# Side-chain changes in a nanobody against a LigA subunit domain

Target sequence: MTRLIELLKRLGADAKLAEVYKRNPQKVMEETGLNKEEMMLLKEGDTKKLKDATGLGSLKKTNIIVKAYDQ

Starting nanobody (VHH) sequence: EVQLQASGGGLVQAGGSLRLSCAASGSDFVVITWAWYRQSPGKERELVAKSILDITDYADSVKGRFTISNDAAKNTVDLQMNSLKPEDTAVYYCNARLFTAYGDGVVAHSVWGQGTQVTVSS

The target was an extradiol ring-cleavage dioxygenase LigAB LigA subunit domain-containing protein from Chromatiales, possibly just one domain of it. The site was mostly helical, running from Thr2 to Thr32, with the nonpolar Leu7, Leu17, Val20 and Val28 set among charged residues such as Glu6, Arg10, Lys27 and Glu31. The binder met it with its three loops, CDR1, CDR2 and CDR3. Numbering runs sequentially along each chain and follows no antibody scheme.

The structures were computed rather than measured, so every effect on binding below is a prediction. Each variant carried one change and was compared with the parent, the best design up to that point.

## Leucine 98 to proline

With leucine 98 changed to proline, recognition of the target was predicted to improve, and this variant became the parent. Neither side chain at this CDR3 position held a steady contact with the target. Elsewhere, binder Val30 reached target Val20, binder Ile32 reached target Leu17, and binder Thr33 formed a hydrogen bond to target Glu31.

Binder Arg97 also moved away from the like charge of target Lys27, while binder Leu53 and Ala108 loosened from target Thr32 and Glu31, respectively. Proline restricts the backbone and may have acted indirectly by reseating the loops.

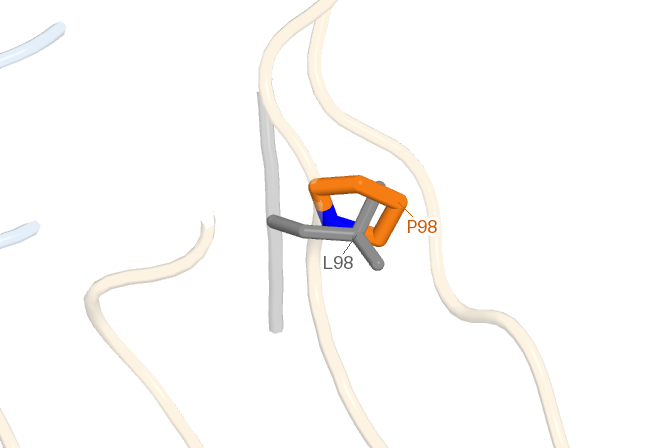
Leucine 98 to proline, with no target residue close enough to draw; close-ups show the old side chain in gray, the new one in orange and target residues in blue. Throughout, dashed lines are the polar contacts of just the one model drawn; the text goes by what most predictions agree on, which may be fewer bonds.

## Aspartate 54 to threonine

Aspartate 54 to threonine was flagged as a possible affinity gain and was carried forward. In CDR2, the aspartate had formed a salt bridge with target Arg10 but also sat near the negative charge of target Glu6. Neutral threonine gave up the bridge and hydrogen-bonded to Glu6. The backbone of binder Val31 now hydrogen-bonded to Arg10, and binder Phe99 reached target Leu17. Relieving the repulsion and adding these bonds plausibly outweighed the lost ion pair.

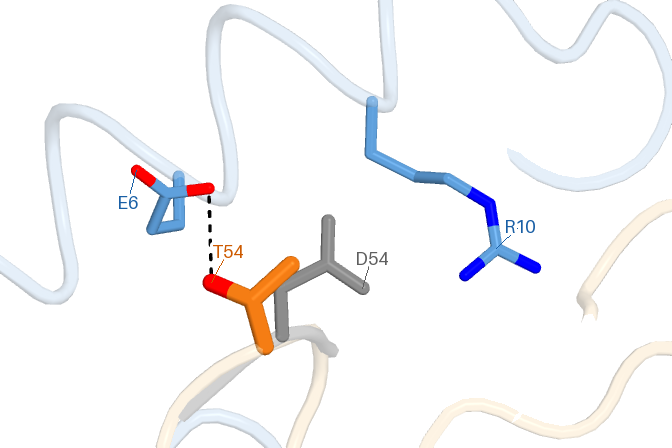
Aspartate 54 to threonine, with target Glu6 and Arg10.

## Isoleucine 55 to glutamine

On a quick look at the prediction, isoleucine 55 to glutamine seemed to hurt binding, so the parent stayed. This CDR2 isoleucine had lain against target Thr2, Arg3 and Glu6, whereas glutamine kept only Thr2. Even charged residues offer nonpolar carbon along their stems, which a branched hydrocarbon probably covered better than a flexible amide.

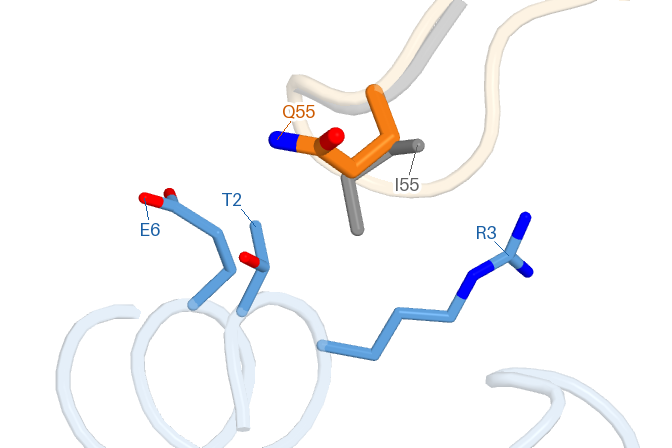
Isoleucine 55 to glutamine, with target Thr2, Arg3 and Glu6.

## Alanine 108 to leucine

Our model estimated that alanine 108 to leucine boosted binding, making this variant the new parent. The CDR3 alanine had only grazed target Glu31, and the longer leucine settled against it, probably filling spare room. The backbone of binder Gly103 also gained a hydrogen bond to target Arg23, although binder Phe99 lost touch with target Leu17.

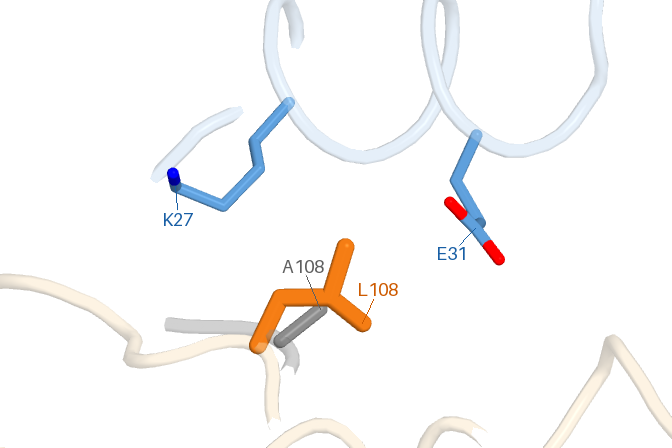
Alanine 108 to leucine, with target Lys27 and Glu31.

## Alanine 101 to leucine

With alanine 101 changed to leucine, recognition was expected to continue about unaltered, and the parent was retained. Alanine in CDR3 had touched target Arg23. Leucine extended to target Glu19 and Val20 as well, and binder Asp28 formed a salt bridge with target Lys16. The contacts did not explain why this broader footprint brought no clear gain.

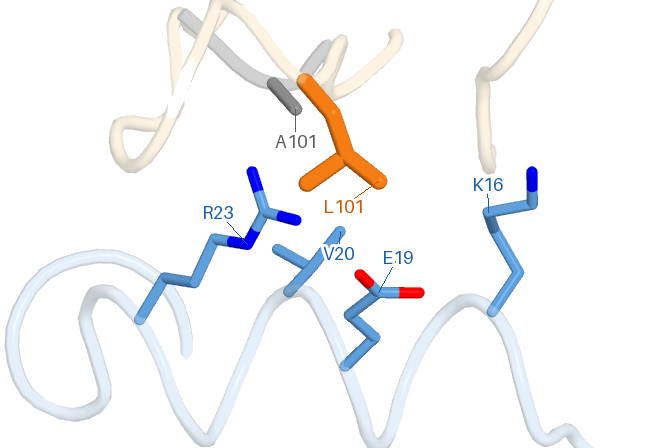
Alanine 101 to leucine, with target Lys16, Glu19, Val20 and Arg23.

## Isoleucine 32 to valine

Isoleucine 32 to valine was flagged as likely neutral for predicted affinity and was not adopted. The CDR1 isoleucine had spanned target Leu17 and Glu31. Valine, one carbon smaller, kept Leu17 but lost Glu31, while binder Leu53 regained target Thr32. A branched nonpolar group against Leu17 appeared to be enough.

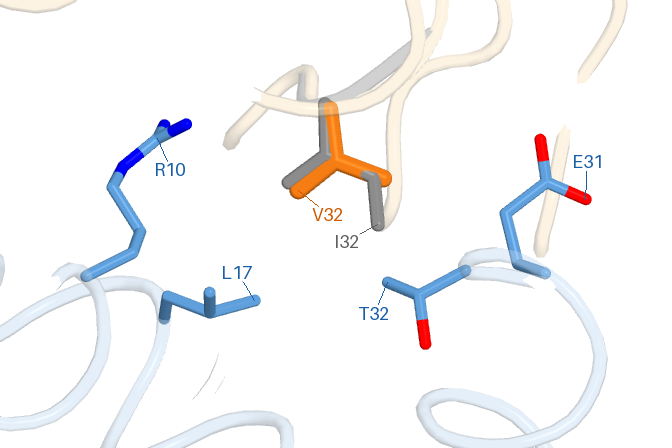
Isoleucine 32 to valine, with target Arg10, Leu17, Glu31 and Thr32.

## Threonine 33 to alanine

At first pass, threonine 33 to alanine looked binding-neutral in the model, leaving the parent in place. The CDR1 threonine had hydrogen-bonded to target Glu31. Alanine lacked the hydroxyl but still rested against that residue. The bond may have been worth little on balance, since polar groups give up bonds to water in order to pair.

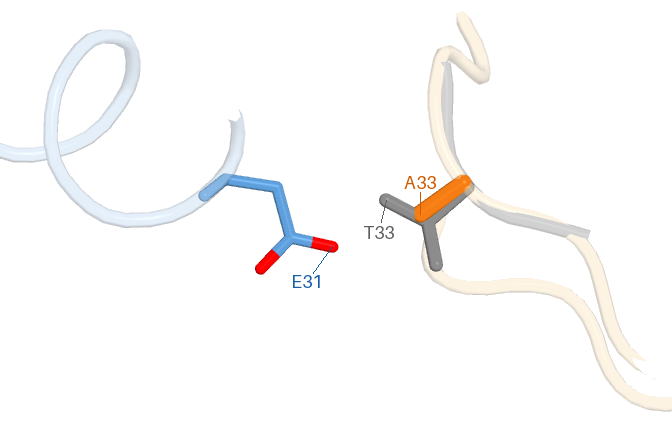
Threonine 33 to alanine, with target Glu31.

## Isoleucine 32 to histidine

Our model estimated that isoleucine 32 to histidine greatly diminished binding, and it was dropped. Histidine kept target Glu31 and gained both contact and a hydrogen bond with target Thr32, but it left target Leu17. Binder Thr33 lost its hydrogen bond to Glu31, binder Arg97 no longer lay snugly against Glu31, and binder Ile52 lost target Thr32. The polar ring seemed to unsettle its neighbours in a space suited to a compact hydrocarbon.

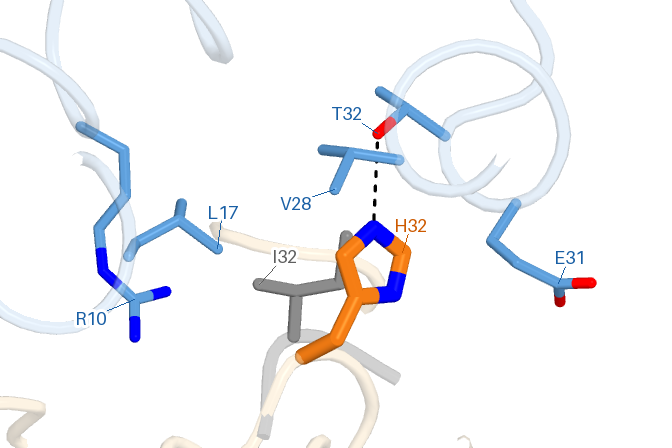
Isoleucine 32 to histidine, with target Arg10, Leu17, Val28, Glu31 and Thr32.

## Leucine 108 to glycine

Once leucine 108 was changed to glycine, predicted recognition deteriorated sharply, so leucine stayed. Glycine made no lasting contact where leucine had leaned on target Glu31. Binder Val30 also lost target Lys16, and binder Phe99 lost target Val28. The order of leucine above alanine and glycine suggested that nonpolar bulk mattered here, and glycine may also have loosened the backbone.

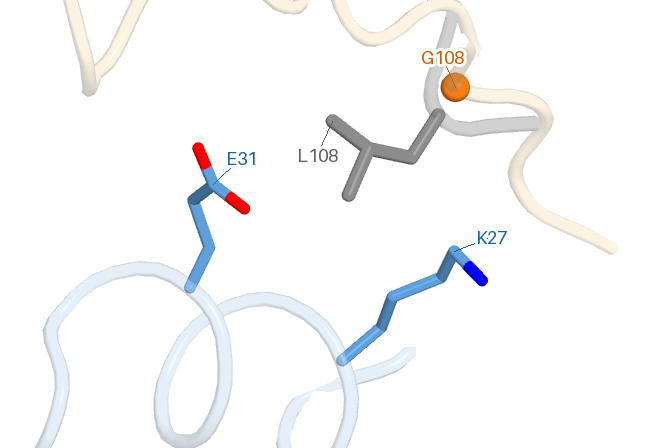
Leucine 108 to glycine, with target Lys27 and Glu31.

## Glycine 103 to glutamate

Glycine 103 to glutamate registered as probably making no difference to computed affinity and was not kept. Both residues hydrogen-bonded to target Arg23 through the CDR3 backbone, an interaction that needs no particular side chain. The added carboxylate formed no salt bridge with that arginine.

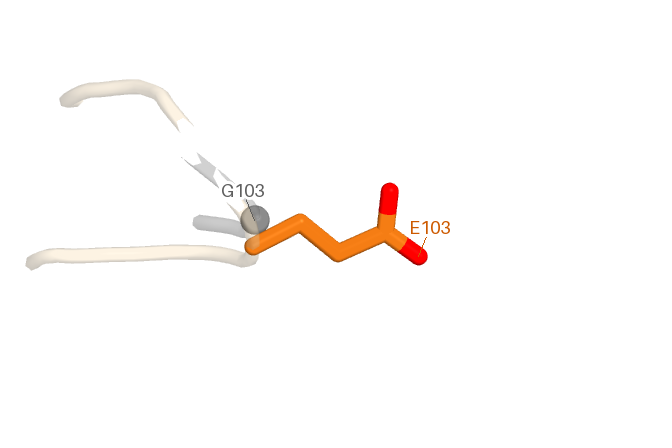
Glycine 103 to glutamate, with no target residue close enough to draw.

## Phenylalanine 99 to threonine

A quick reading of the model suggested that phenylalanine 99 to threonine hurt binding badly, and the parent stood. The CDR3 ring had covered target Val20, Lys27, Val28 and Glu31, of which threonine reached only Val20. Binder Gly103 lost its backbone bond to target Arg23, and binder Val106 came away from Val20 and Arg23. The large ring probably both buried nonpolar surface and held the rest of the loop in position.

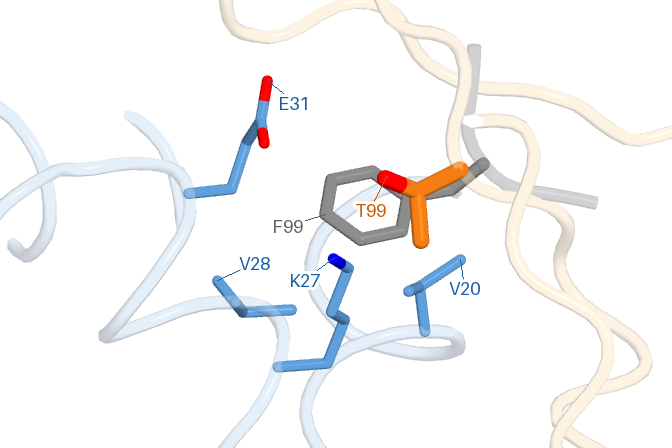
Phenylalanine 99 to threonine, with target Val20, Lys27, Val28 and Glu31.

## Valine 30 to leucine

By our model's estimate, valine 30 to leucine diminished binding, and it was set aside. Both CDR1 side chains touched target Lys16, Leu17 and Val20, so the differences lay next door. Binder Val31 lost its backbone bond to target Arg10, and binder Ile32 lost Leu17. The longer side chain may have nudged CDR1 out of position.

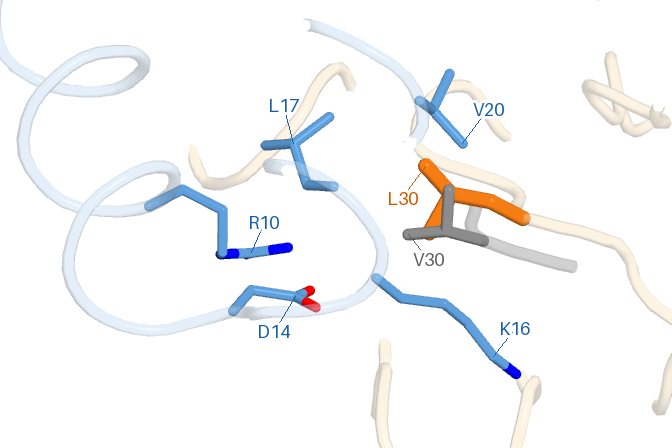
Valine 30 to leucine, with target Arg10, Asp14, Lys16, Leu17 and Val20.

## Arginine 97 to proline

With arginine 97 changed to proline, recognition was predicted to deteriorate severely, and the parent was unchanged. The CDR3 arginine had lain along target Glu31 and formed a salt bridge with it, while proline merely brushed it. Binder Ile32 gained target Thr32, but binder Val30 lost target Val20 and binder Gly103 lost its bond to target Arg23. The missing charge and a constrained backbone could both have contributed, and this variant did not separate them.

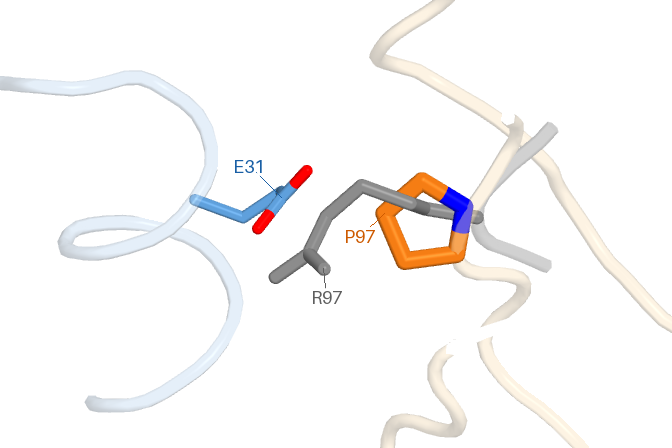
Arginine 97 to proline, with target Glu31.

## Leucine 53 to lysine

Leucine 53 to lysine was flagged for a large predicted affinity loss and was discarded. In CDR2, leucine had nestled against target Glu6, Leu7 and Arg10. Lysine kept only Glu6, without a salt bridge, and binder Val30 lost target Lys16. A positive charge was probably a poor match for both the nonpolar Leu7 and the positive Arg10.

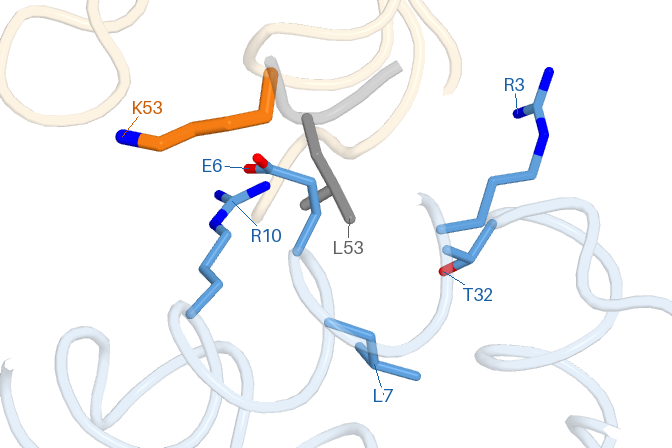
Leucine 53 to lysine, with target Arg3, Glu6, Leu7, Arg10 and Thr32.

## Isoleucine 32 to arginine

On first inspection, isoleucine 32 to arginine seemed to hurt predicted binding greatly, and it went no further. Isoleucine had bridged target Leu17 and Glu31, but the variant could not be placed reliably on the target, so no new contacts could be read. A long charged side chain may not have fitted beside Leu17, despite the opposite charge on Glu31.

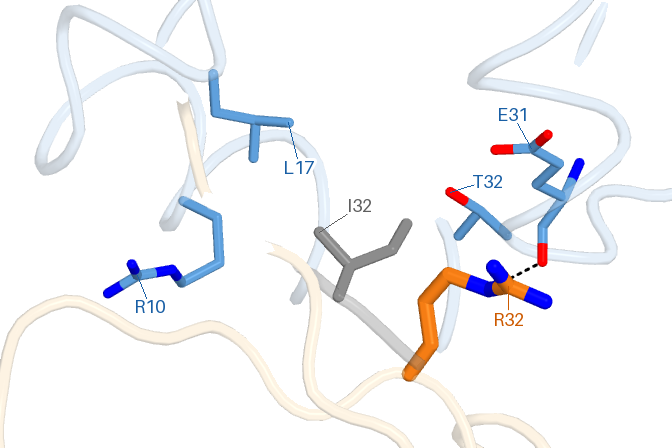
Isoleucine 32 to arginine, with target Arg10, Leu17, Glu31 and Thr32.

## Isoleucine 32 to aspartate

Our model estimated that isoleucine 32 to aspartate diminished binding drastically, so isoleucine remained. Again, no trustworthy bound arrangement emerged. Aspartate would have put a negative charge near target Glu31 and removed the nonpolar cover on target Leu17. Since both charge signs fared poorly, the position probably needed a hydrocarbon.

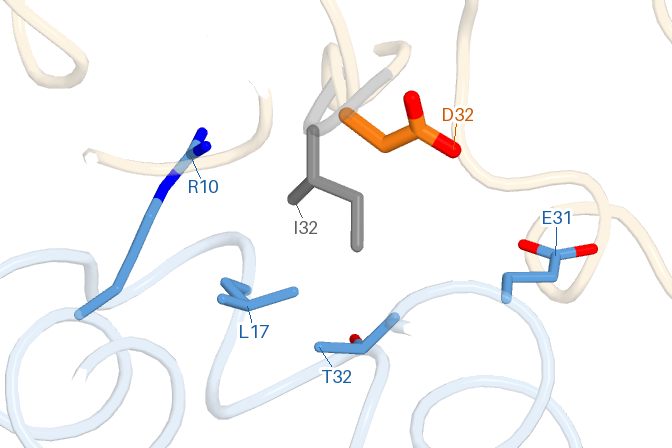
Isoleucine 32 to aspartate, with target Arg10, Leu17, Glu31 and Thr32.

## Isoleucine 55 to valine

When isoleucine 55 was changed to valine, modelled recognition continued much as before, and the parent was kept. Valine held target Arg3 but no longer reached target Thr2 or Glu6. Glutamine had also shrunk the footprint, yet had fared worse. Nonpolar branching, or the contact with Arg3, may therefore have mattered more than reach.

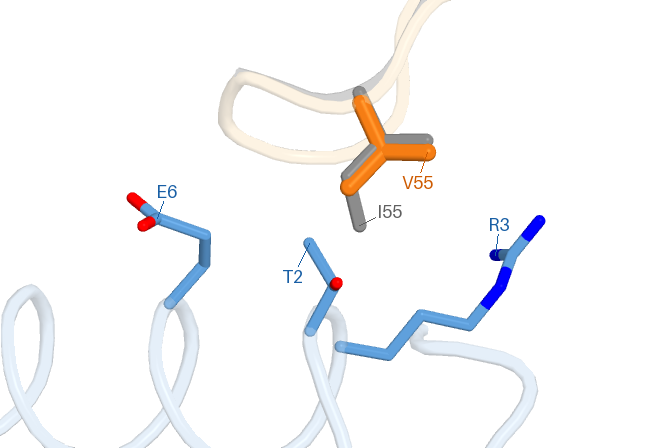
Isoleucine 55 to valine, with target Thr2, Arg3 and Glu6.

## Glycine 105 to glutamine

Glycine 105 to glutamine was flagged as probably inconsequential for predicted affinity and was not carried forward. The CDR3 glycine had only skimmed target Arg23, and glutamine found no steady partner. The position appeared to lie at the margin of the interface.

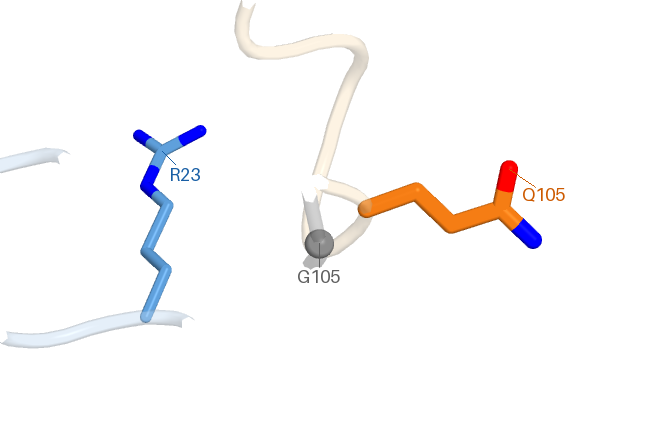
Glycine 105 to glutamine, with target Arg23.

## Isoleucine 32 to proline

A quick check of the prediction indicated that isoleucine 32 to proline hurt binding, and the parent stayed. Proline gave up isoleucine's hold on target Leu17 and Glu31 for glancing contacts with target Arg10, Glu31 and Thr32, while binder Leu53 regained Thr32. Being nonpolar was apparently not sufficient, as only isoleucine and valine had been seen to reach Leu17.

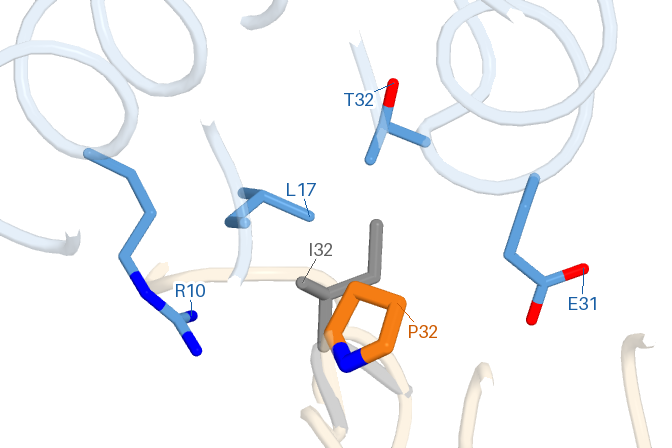
Isoleucine 32 to proline, with target Arg10, Leu17, Glu31 and Thr32.

## The resulting design

The best design combined leucine 98 to proline, aspartate 54 to threonine and alanine 108 to leucine. It was predicted to bind far better than the starting nanobody, and its interface was modelled with confidence.

Final sequence: EVQLQASGGGLVQAGGSLRLSCAASGSDFVVITWAWYRQSPGKERELVAKSILTITDYADSVKGRFTISNDAAKNTVDLQMNSLKPEDTAVYYCNARPFTAYGDGVVLHSVWGQGTQVTVSS

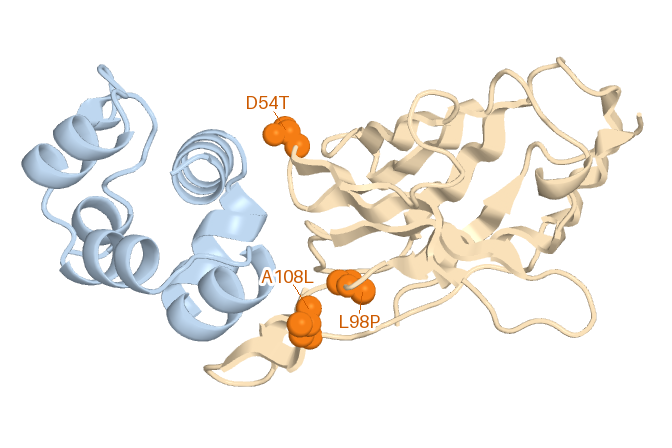
The whole final complex, with the target in pale blue, the binder in pale orange and the side chains that differ from the start as orange spheres.

## What this target wants from a binder

The predictions favored well-fitted nonpolar side chains from all three binder loops. In CDR1, these were valine at 30 against target Lys16, Leu17 and Val20, and isoleucine or valine at 32 against Leu17. In CDR2, they were leucine at 53 over target Leu7 and isoleucine or valine at 55 by target Arg3. In CDR3, they were a large ring at 99 across target Val20 and Val28, and leucine at 108 against target Glu31.

Among polar residues, the predictions favored binder Arg97 paired with target Glu31, and a neutral hydrogen-bonding side chain at binder position 54 beside target Glu6. Proline was favored at binder position 98, apparently for loop shape. The substitutions tried at binder positions 33, 101, 103 and 105 made little predicted difference.

In the binder, the predictions argued against charge at 32 or 53, histidine at 32, glutamine at 55 and an acid at 54. They also disfavored extra length at 30, small residues at 99 or 108, and proline at 32 or 97.